Ranking antibody variants against a YlxR family protein

The starting design is an antibody Fv, made of VH and VL chains, that sits across strand, loop and helix residues of a YlxR family protein from Eubacteriales. All structures and outcomes here are computed predictions, untested by experiment.

Target: MIYLEMTKNKTFERKCVACRSFHNKYEMLRLAKTEEGVFIDKDQKIQGRGSYVCNNEECINHAIEKNLFKKSLKCNIDNETLEELRNVKKE

Starting design: VH: QVQLQQSGPRLVRPSQTLSLTCAISGDSISEFANQWSWIRQSPSRGLEWLGRTYSVSSWQNDYAVSVKSRITVNPDTSRNQFTLQLNSVTPEDTALYYCAREDPDLEGFGIWGQGTLVTVSS VL: QSALTQPASVSGSPGQSITISCTGTSSDLEISDDVSWYQQHPDKAPKVLLYEVSKRASGVSSRFSGSKSGNTASLTISGLQAEDQADYHCSSVTRNNEYVFGGGTKLTVL

The predicted pose of the binder on its target:
Amino acid sequence: MIYLEMTKNKTFERKCVACRSFHNKYEMLRLAKTEEGVFIDKDQKIQGRGSYVCNNEECINHAIEKNLFKKSLKCNIDNETLEELRNVKKE
Amino acid sequence: QVQLQQSGPRLVRPSQTLSLTCAISGDSISEFANQWSWIRQSPSRGLEWLGRTYSVSSWQNDYAVSVKSRITVNPDTSRNQFTLQLNSVTPEDTALYYCAREDPDLEGFGIWGQGTLVTVSS
Amino acid sequence: QSALTQPASVSGSPGQSITISCTGTSSDLEISDDVSWYQQHPDKAPKVLLYEVSKRASGVSSRFSGSKSGNTASLTISGLQAEDQADYHCSSVTRNNEYVFGGGTKLTVL
């Protein structure tokens, strides 16, 4: 699975939903939409549509305050998940 | 309501530095992730984006590869303005220069300055 | 040379529909949701019409629509009117955060 993505994926840049600039995805936080709901994808390995935000307080707070993940993933996201996102520590 | 007012010399000699200023009214240069760009236009090359500055947690810059070695775009928060400096100009830098804003909530360059025609010639 | 290719000119009669193409010269245009279209009348700054391929800027008529297929974006103007006579530019954003523009298309309303 990851090798098919590596063969197709020739770039590691993703657009931040808040600041709308491209950054290396491994410097960012990912939320992934699956059939079971939306999850914080700490290892960036969950299959499904993803949405990315820069791993800094300003971008994270802006994305939550403006409901940007809901717009990007086209589904509701539990408030508990969004609050967990505010508290994610950098790895 | 938001307006961008450009200023700077209209004639620059080859090898000198082209400097332009864009003054902002009706908005703050420091507003979250508003992107402040310089774009030029010439008959031979059309529209060319040159670079931008914007503030998130700190000031960021992105520059077009074609001018990256010669360009600087600087914010001036105390005067609510930003500048273009393009070093070592040649006649190929002759163009109509615009400043423009891209708001992260209103995609695209929606607010433009009036334009400054800069001629680079001996 | 422009990174995005547009026809130099297109023409149409009032009431007709016309389409202007914008084609990338590399796979970098597959960051495709960042395609914008601008209208420029003589001696005026460009005005944004569409962004994110197909979203209309505030106040832009529904006669303007956008689409993308593969490495080609398209602007369609339906119900062509005399005031649509202008230059049209496409733009995109690369993964290096560089904006690129097409060479522009002059639309003539016959």

Numbering is sequential along each chain. Binder residues are marked VH or VL, and all others belong to the target.

VH Phe32 rests against the target's Ala18 and helix residues Glu58, Cys59 and His62, while VH Ala33 meets Cys19. VH Arg52 and VH Tyr54 hydrogen-bond to Ser21. VH Glu107 and VL Glu52 form salt bridges with Arg20, as VL Asp34 does with Lys15. VL Val93, VL Arg95 and VL Asn97 gather around Phe22. Each mutant is built from and compared with the working design, the best so far.

Does predicted binding go up, go down or stay flat with VL Glu52Tyr and VL Asn97Thr?

Result: Down, sharply, with no reliable bound structure. Tyrosine lacks the charge that pairs with Arg20, and threonine may not reach the Phe22 backbone as asparagine does. Either change could be responsible.

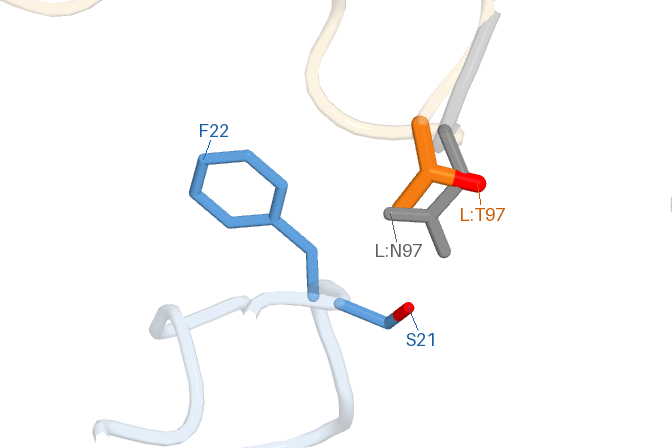
VL Asn97Thr, overlaid on the earlier pose near Ser21 and Phe22, with the old side chain gray, the new orange and target residues blue. Here and below, any dashes link polar atoms that lie close in one sampled model; the discussion ignores those that don't recur across predictions.

Is predicted binding lost with VH Phe32His and VH Ala33Ile?

Result: Yes, it declines steeply, and the mutant cannot be placed with confidence. Histidine makes the ring facing the helix more polar, while isoleucine may crowd Cys19.

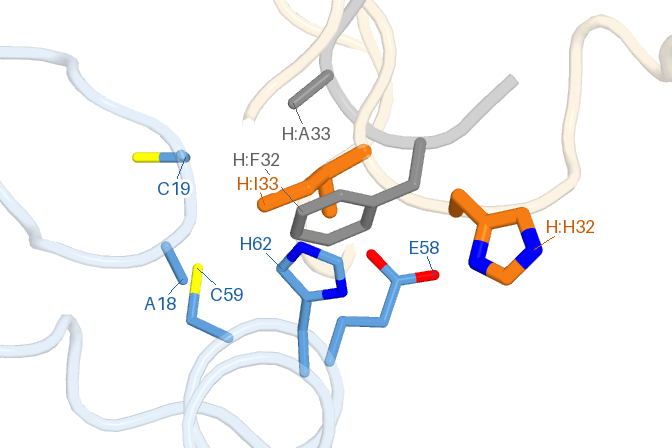
VH Phe32His and VH Ala33Ile with Ala18, Cys19, Glu58, Cys59 and His62.

Does VH Leu106Lys raise predicted binding?

Result: It does, and the change is carried forward. Neither side chain at this CDR-H3 position touches the target steadily, but VH Phe32 gains contact with Cys19, suggesting an indirect effect.

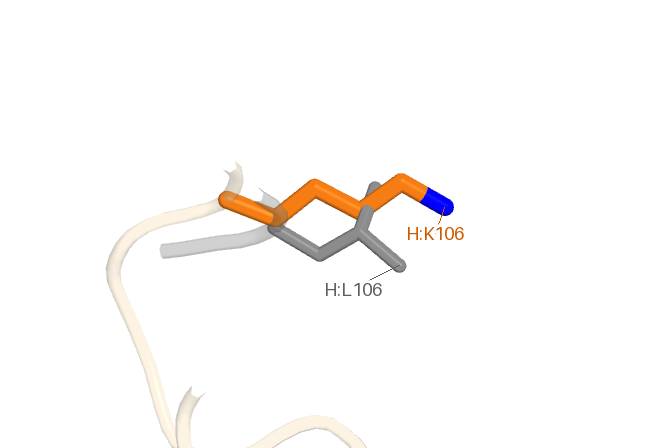
VH Leu106Lys, with no target residue near enough to draw.

Up, down or flat: how do VL Glu52Thr and VL Val93Trp affect modelled binding?

Result: Down. Tryptophan lies against Phe22, which valine only grazes, and hydrogen-bonds to the Arg20 backbone. Threonine, however, gives up the Arg20 salt bridge, and packing on Cys19 and Glu13 is lost elsewhere. The losses appear to outweigh the gains.

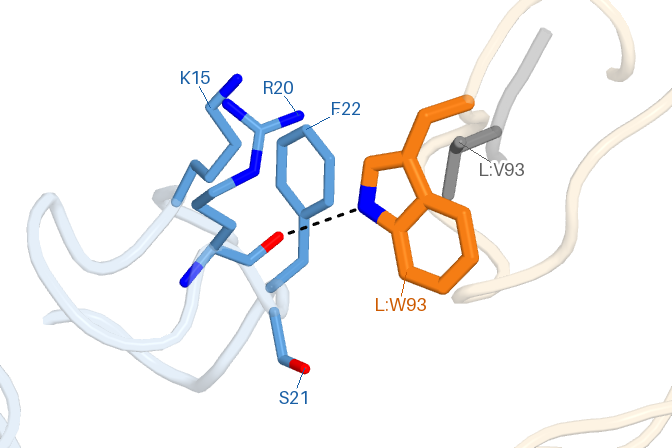
VL Val93Trp with Lys15, Arg20, Ser21 and Phe22.

Is binding expected to suffer with VH Phe32Val?

Result: Yes, severely, and no dependable pose emerges. Phenylalanine spans the target's Ala18–Cys19 loop and the neighbouring helix, a gap that short, branched valine probably cannot fill.

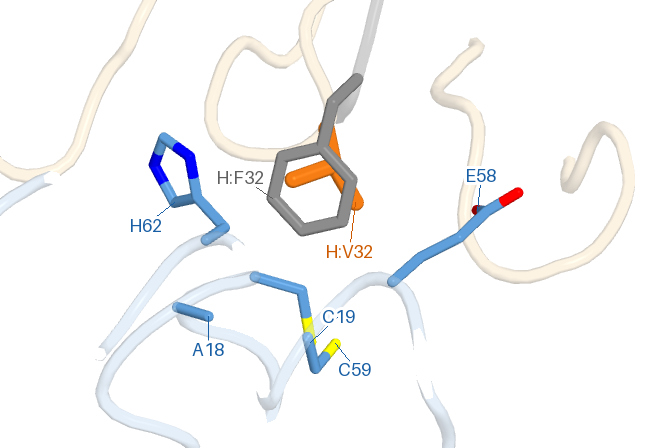
VH Phe32Val with Ala18, Cys19, Glu58, Cys59 and His62.

Does VL Ala57Pro raise computed binding?

Result: It doesn't; binding is about flat, and the change is set aside. Neither residue makes lasting contact with the target.

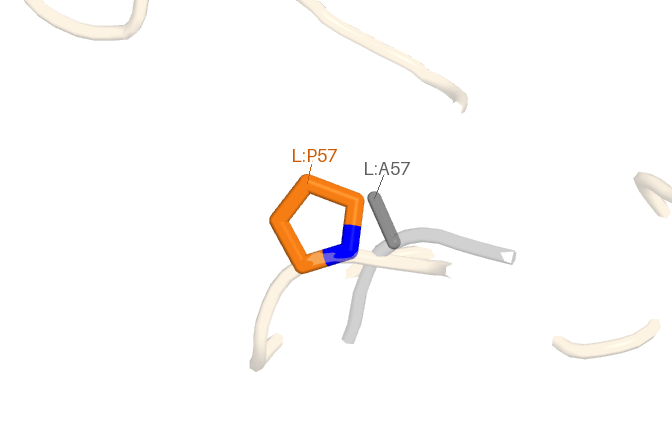
VL Ala57Pro, with no target residue within drawing range.

Is predicted binding up, down or flat with VH Pro104Tyr and VL Arg95Ser?

Result: Far down, leaving the pose uncertain. Arginine lies against Glu13 and Phe22 and hydrogen-bonds to the backbones of Lys10 and Glu13, a reach serine is unlikely to match. Tyrosine also adds bulk where proline only brushes Ala18 and Arg20.

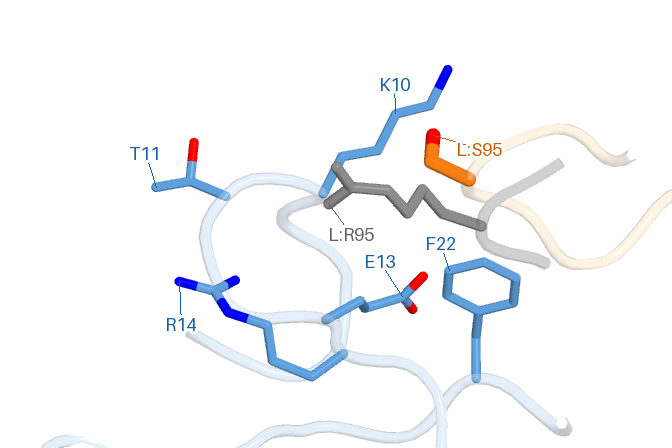
VL Arg95Ser with Lys10, Thr11, Glu13, Arg14 and Phe22.

Is modelled binding lost with VH Glu102Leu?

Result: No, there is a large gain, and the change joins the working design. Neither residue contacts the target steadily. VH Pro104 now packs against Arg20, while hydrogen bonds to the Cys19 and Lys10 backbones disappear. These shifts hardly explain the gain; perhaps an uncharged side chain supports CDR-H3 better.

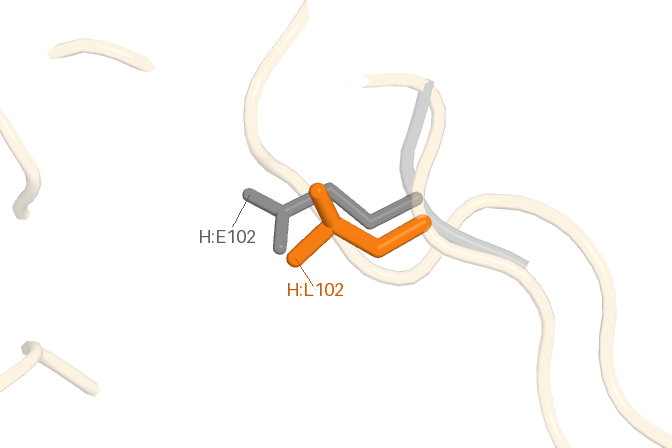
VH Glu102Leu, with no target residue close enough to show.

Do VH Val56Arg and VH Glu107Gln raise predicted binding?

Result: They don't; they lower it. Arginine keeps valine's contact with Cys59, reaches Cys19 and Cys54, and hydrogen-bonds to His23. Neutral glutamine stays against Arg20 but forfeits the salt bridges to it and Lys15. Both changes make the binder more positive, which may suit this basic patch poorly.

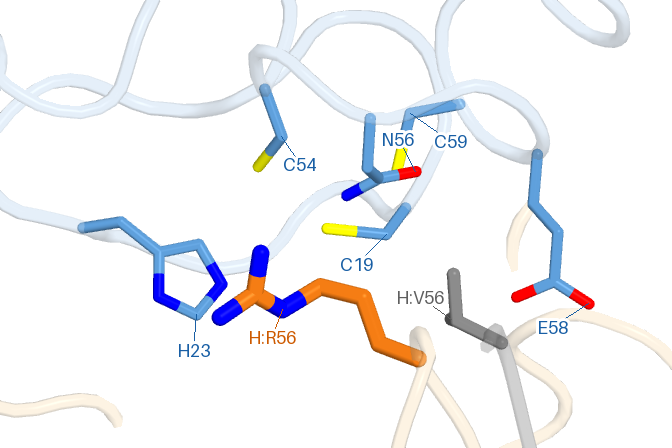
VH Val56Arg with Cys19, His23, Cys54, Asn56, Glu58 and Cys59.

Up, down or flat: where do VH Leu102Asp and VH Pro104Arg take computed binding?

Result: Down, by a wide margin. Arginine keeps proline's Arg20 contact, adds a backbone hydrogen bond to it and touches Cys19, but VH Ala33 leaves Cys19 and VH Tyr54 releases Ser21. Aspartate has no steady target contact. Since glutamate also trails leucine, an acid at VH position 102 is a plausible cause, though not isolated here.

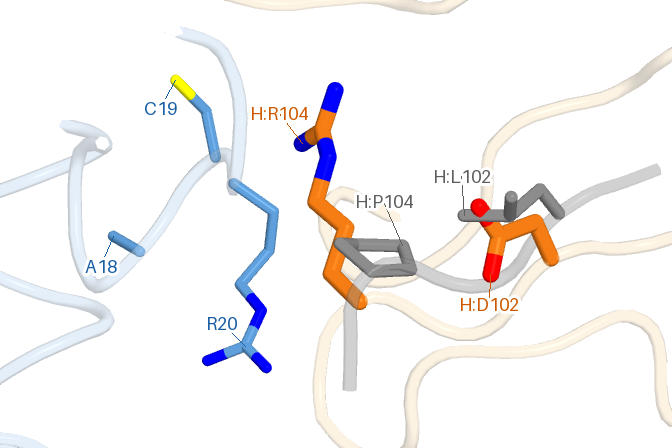
VH Pro104Arg and VH Leu102Asp with Ala18, Cys19 and Arg20.

Is predicted binding lost with VH Pro104Lys?

Result: No, it is roughly preserved, and the working design keeps proline. Lysine trades packing on Arg20 for His62. VH Ser57 gains a backbone hydrogen bond to Glu58, while VH Phe32 leaves Ala18 and Cys19, apparently an even exchange.

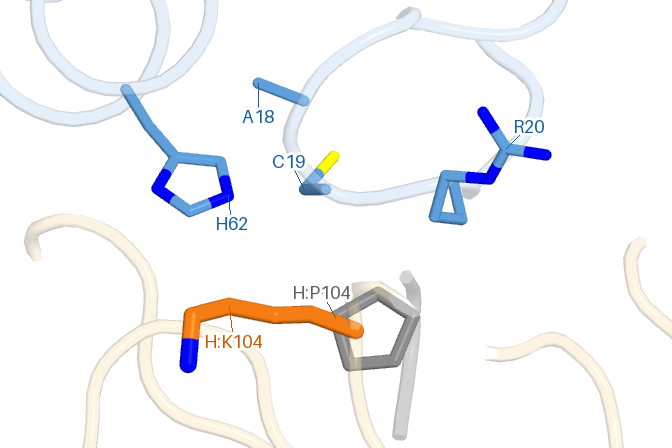
VH Pro104Lys with Ala18, Cys19, Arg20 and His62.

Does VH Phe32Thr raise modelled binding?

Result: It doesn't; it lowers it greatly, and no trustworthy complex results. Threonine is valine-sized and more polar, so it probably also misses the ring's broad contact with the helix.

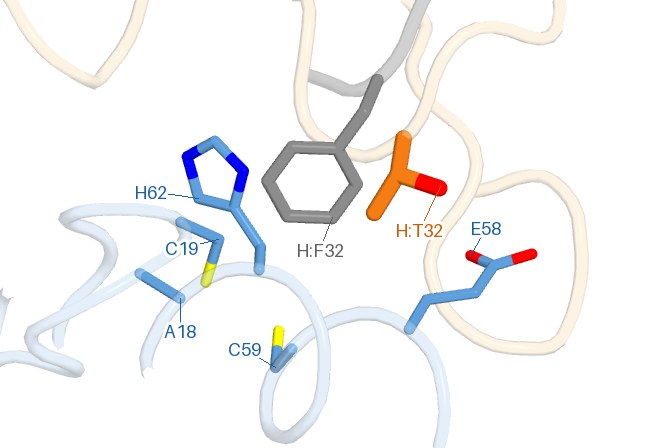
VH Phe32Thr with Ala18, Cys19, Glu58, Cys59 and His62.

Is expected binding up, down or flat with VH Val56Ile and VH Pro104Tyr?

Result: Down, heavily. Isoleucine only skims Cys59, where valine packs, and tyrosine swaps Arg20 for His62. VH Phe32 and VH Ala33 both lose Cys19. A rigid ring may fit less easily than flexible lysine, but the isoleucine could also be responsible.

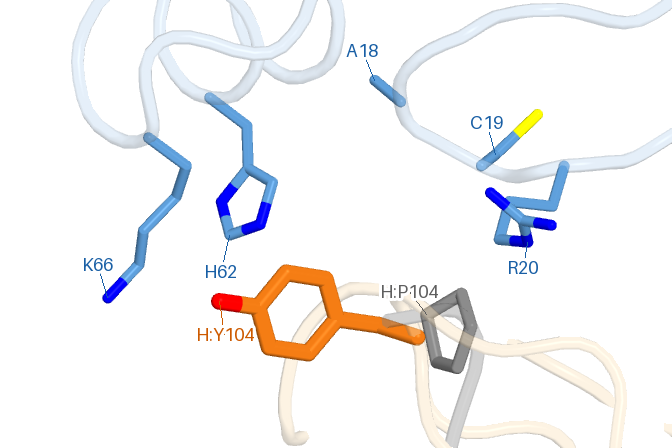
VH Pro104Tyr with Ala18, Cys19, Arg20, His62 and Lys66.

Is computed binding lost with VH Phe32His alone?

Result: Yes, it falls steeply, without a credible pose. A flat ring is evidently not enough: the surface around Cys59 and His62 seems to need phenylalanine's size and nonpolar face.

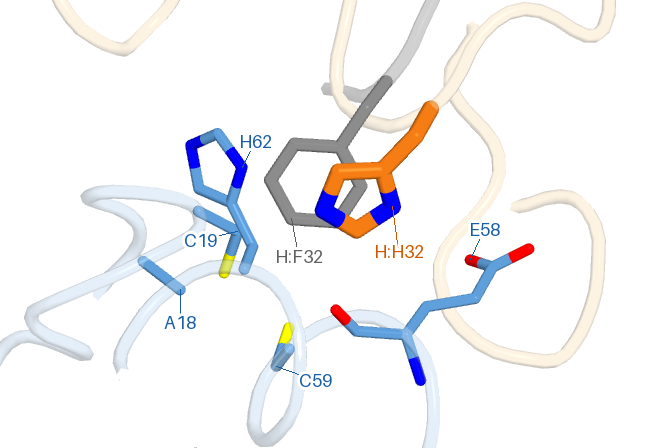
VH Phe32His with Ala18, Cys19, Glu58, Cys59 and His62.

Do VH Asp105Gly and VL Asn97Pro raise predicted binding?

Result: They don't; it drops sharply, and the placement becomes unreliable. Aspartate hydrogen-bonds to His62 and asparagine to the Phe22 backbone. Neither replacement has a polar side chain, and both may reshape their loops.

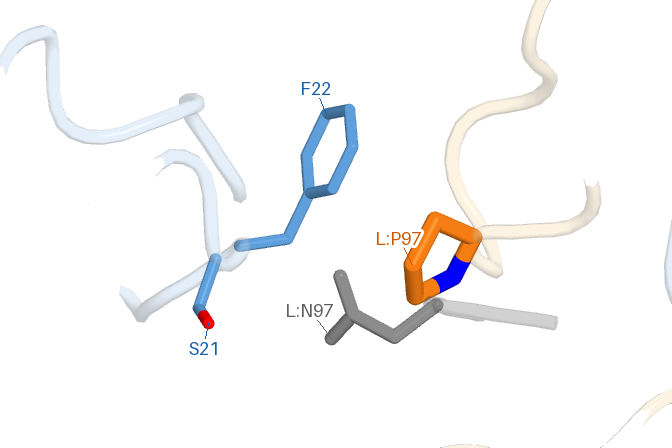
VL Asn97Pro with Ser21 and Phe22.

Up, down or flat: how do VH Pro104Lys and VH Glu107Gly affect modelled binding?

Result: Up, and both are carried forward. Lysine lies against His62 and makes a backbone hydrogen bond to Arg20. Glycine surrenders the salt bridges to Lys15 and Arg20, but new ones link VH Asp105 to Lys66 and VL Glu52 to Lys71. Since lysine alone is flat, glycine makes the difference in this pairing, perhaps by letting CDR-H3 settle toward the target's helical residues.

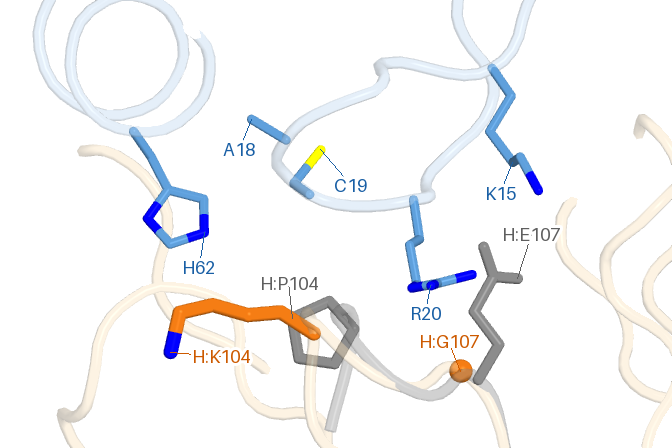
VH Pro104Lys and VH Glu107Gly with Lys15, Ala18, Cys19, Arg20 and His62.

Is predicted binding lost with VH Arg52Leu?

Result: Yes, it declines. Nonpolar leucine cannot replace arginine's hydrogen bond to Ser21, and the VH Asp105 salt bridge to Lys66 also goes. VH Gln35 regains its bond to the Cys19 backbone, apparently too little to compensate.

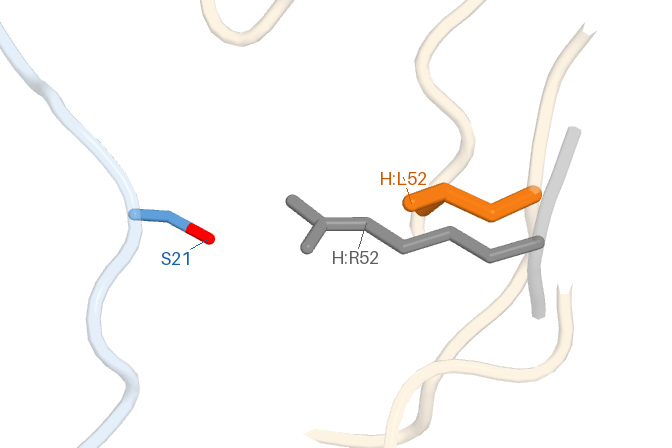
VH Arg52Leu with Ser21.

Does VH Gln35Val raise computed binding?

Result: It doesn't; it lowers it. Glutamine lightly touches Cys19, Arg20 and Ser21, whereas valine makes no steady contact, and VL Val93 slips off Phe22. Glutamine may help shape the site more than its faint contacts suggest.

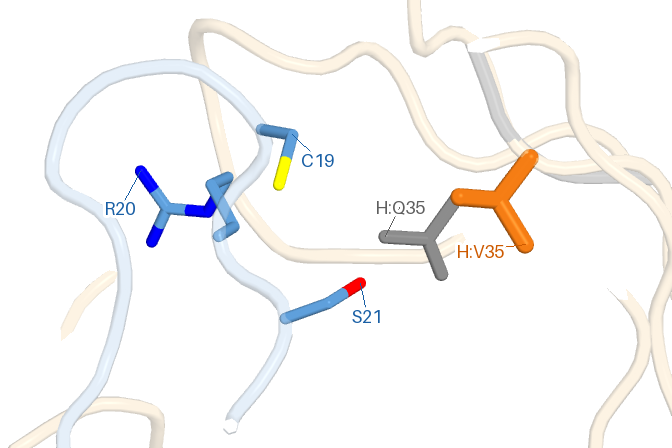
VH Gln35Val with Cys19, Arg20 and Ser21.

The best design overall carries VH Glu102Leu, VH Pro104Lys, VH Leu106Lys and VH Glu107Gly, all in CDR-H3. It is predicted to bind far better than the start, with a confidently modelled interface.

Final design: VH: QVQLQQSGPRLVRPSQTLSLTCAISGDSISEFANQWSWIRQSPSRGLEWLGRTYSVSSWQNDYAVSVKSRITVNPDTSRNQFTLQLNSVTPEDTALYYCARLDKDKGGFGIWGQGTLVTVSS VL: QSALTQPASVSGSPGQSITISCTGTSSDLEISDDVSWYQQHPDKAPKVLLYEVSKRASGVSSRFSGSKSGNTASLTISGLQAEDQADYHCSSVTRNNEYVFGGGTKLTVL

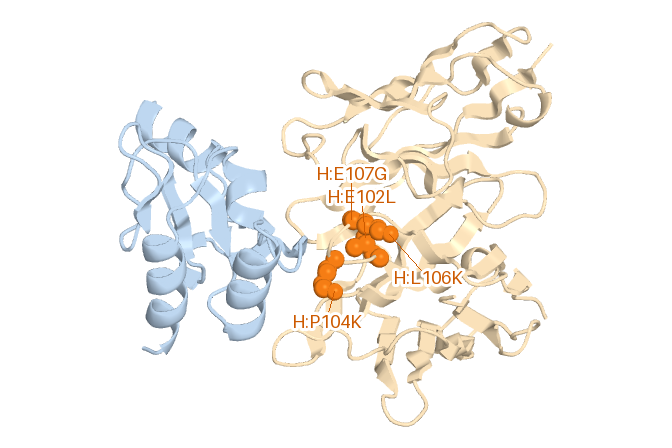
The final complex, with the target pale blue, the binder pale orange and the changed side chains as orange spheres.

The predictions favor a large, nonpolar ring at VH position 32 against Glu58, Cys59 and His62; valine, threonine and histidine all fall far short of phenylalanine. They favor hydrogen-bond partners for Ser21, notably VH Arg52 alongside VH Tyr54, with VH Gln35 nearby. In the best model, acids meet the target's basic residues: VL Asp34 pairs with Lys15 and Arg20, VL Glu52 with Arg20 and Lys71, and VH Asp105 with Lys66. VL Val93, VL Arg95 and VL Asn97 enclose Phe22, though neither they nor those acids are changed singly.

Within CDR-H3, the predictions favor leucine over an acid at VH 102, lysine at VH 106, and lysine at VH 104 paired with glycine at VH 107. They argue against replacing polar contacts around Ser21 with aliphatic side chains, and against adding bulk for extra contact at the cost of existing salt bridges and hydrogen bonds.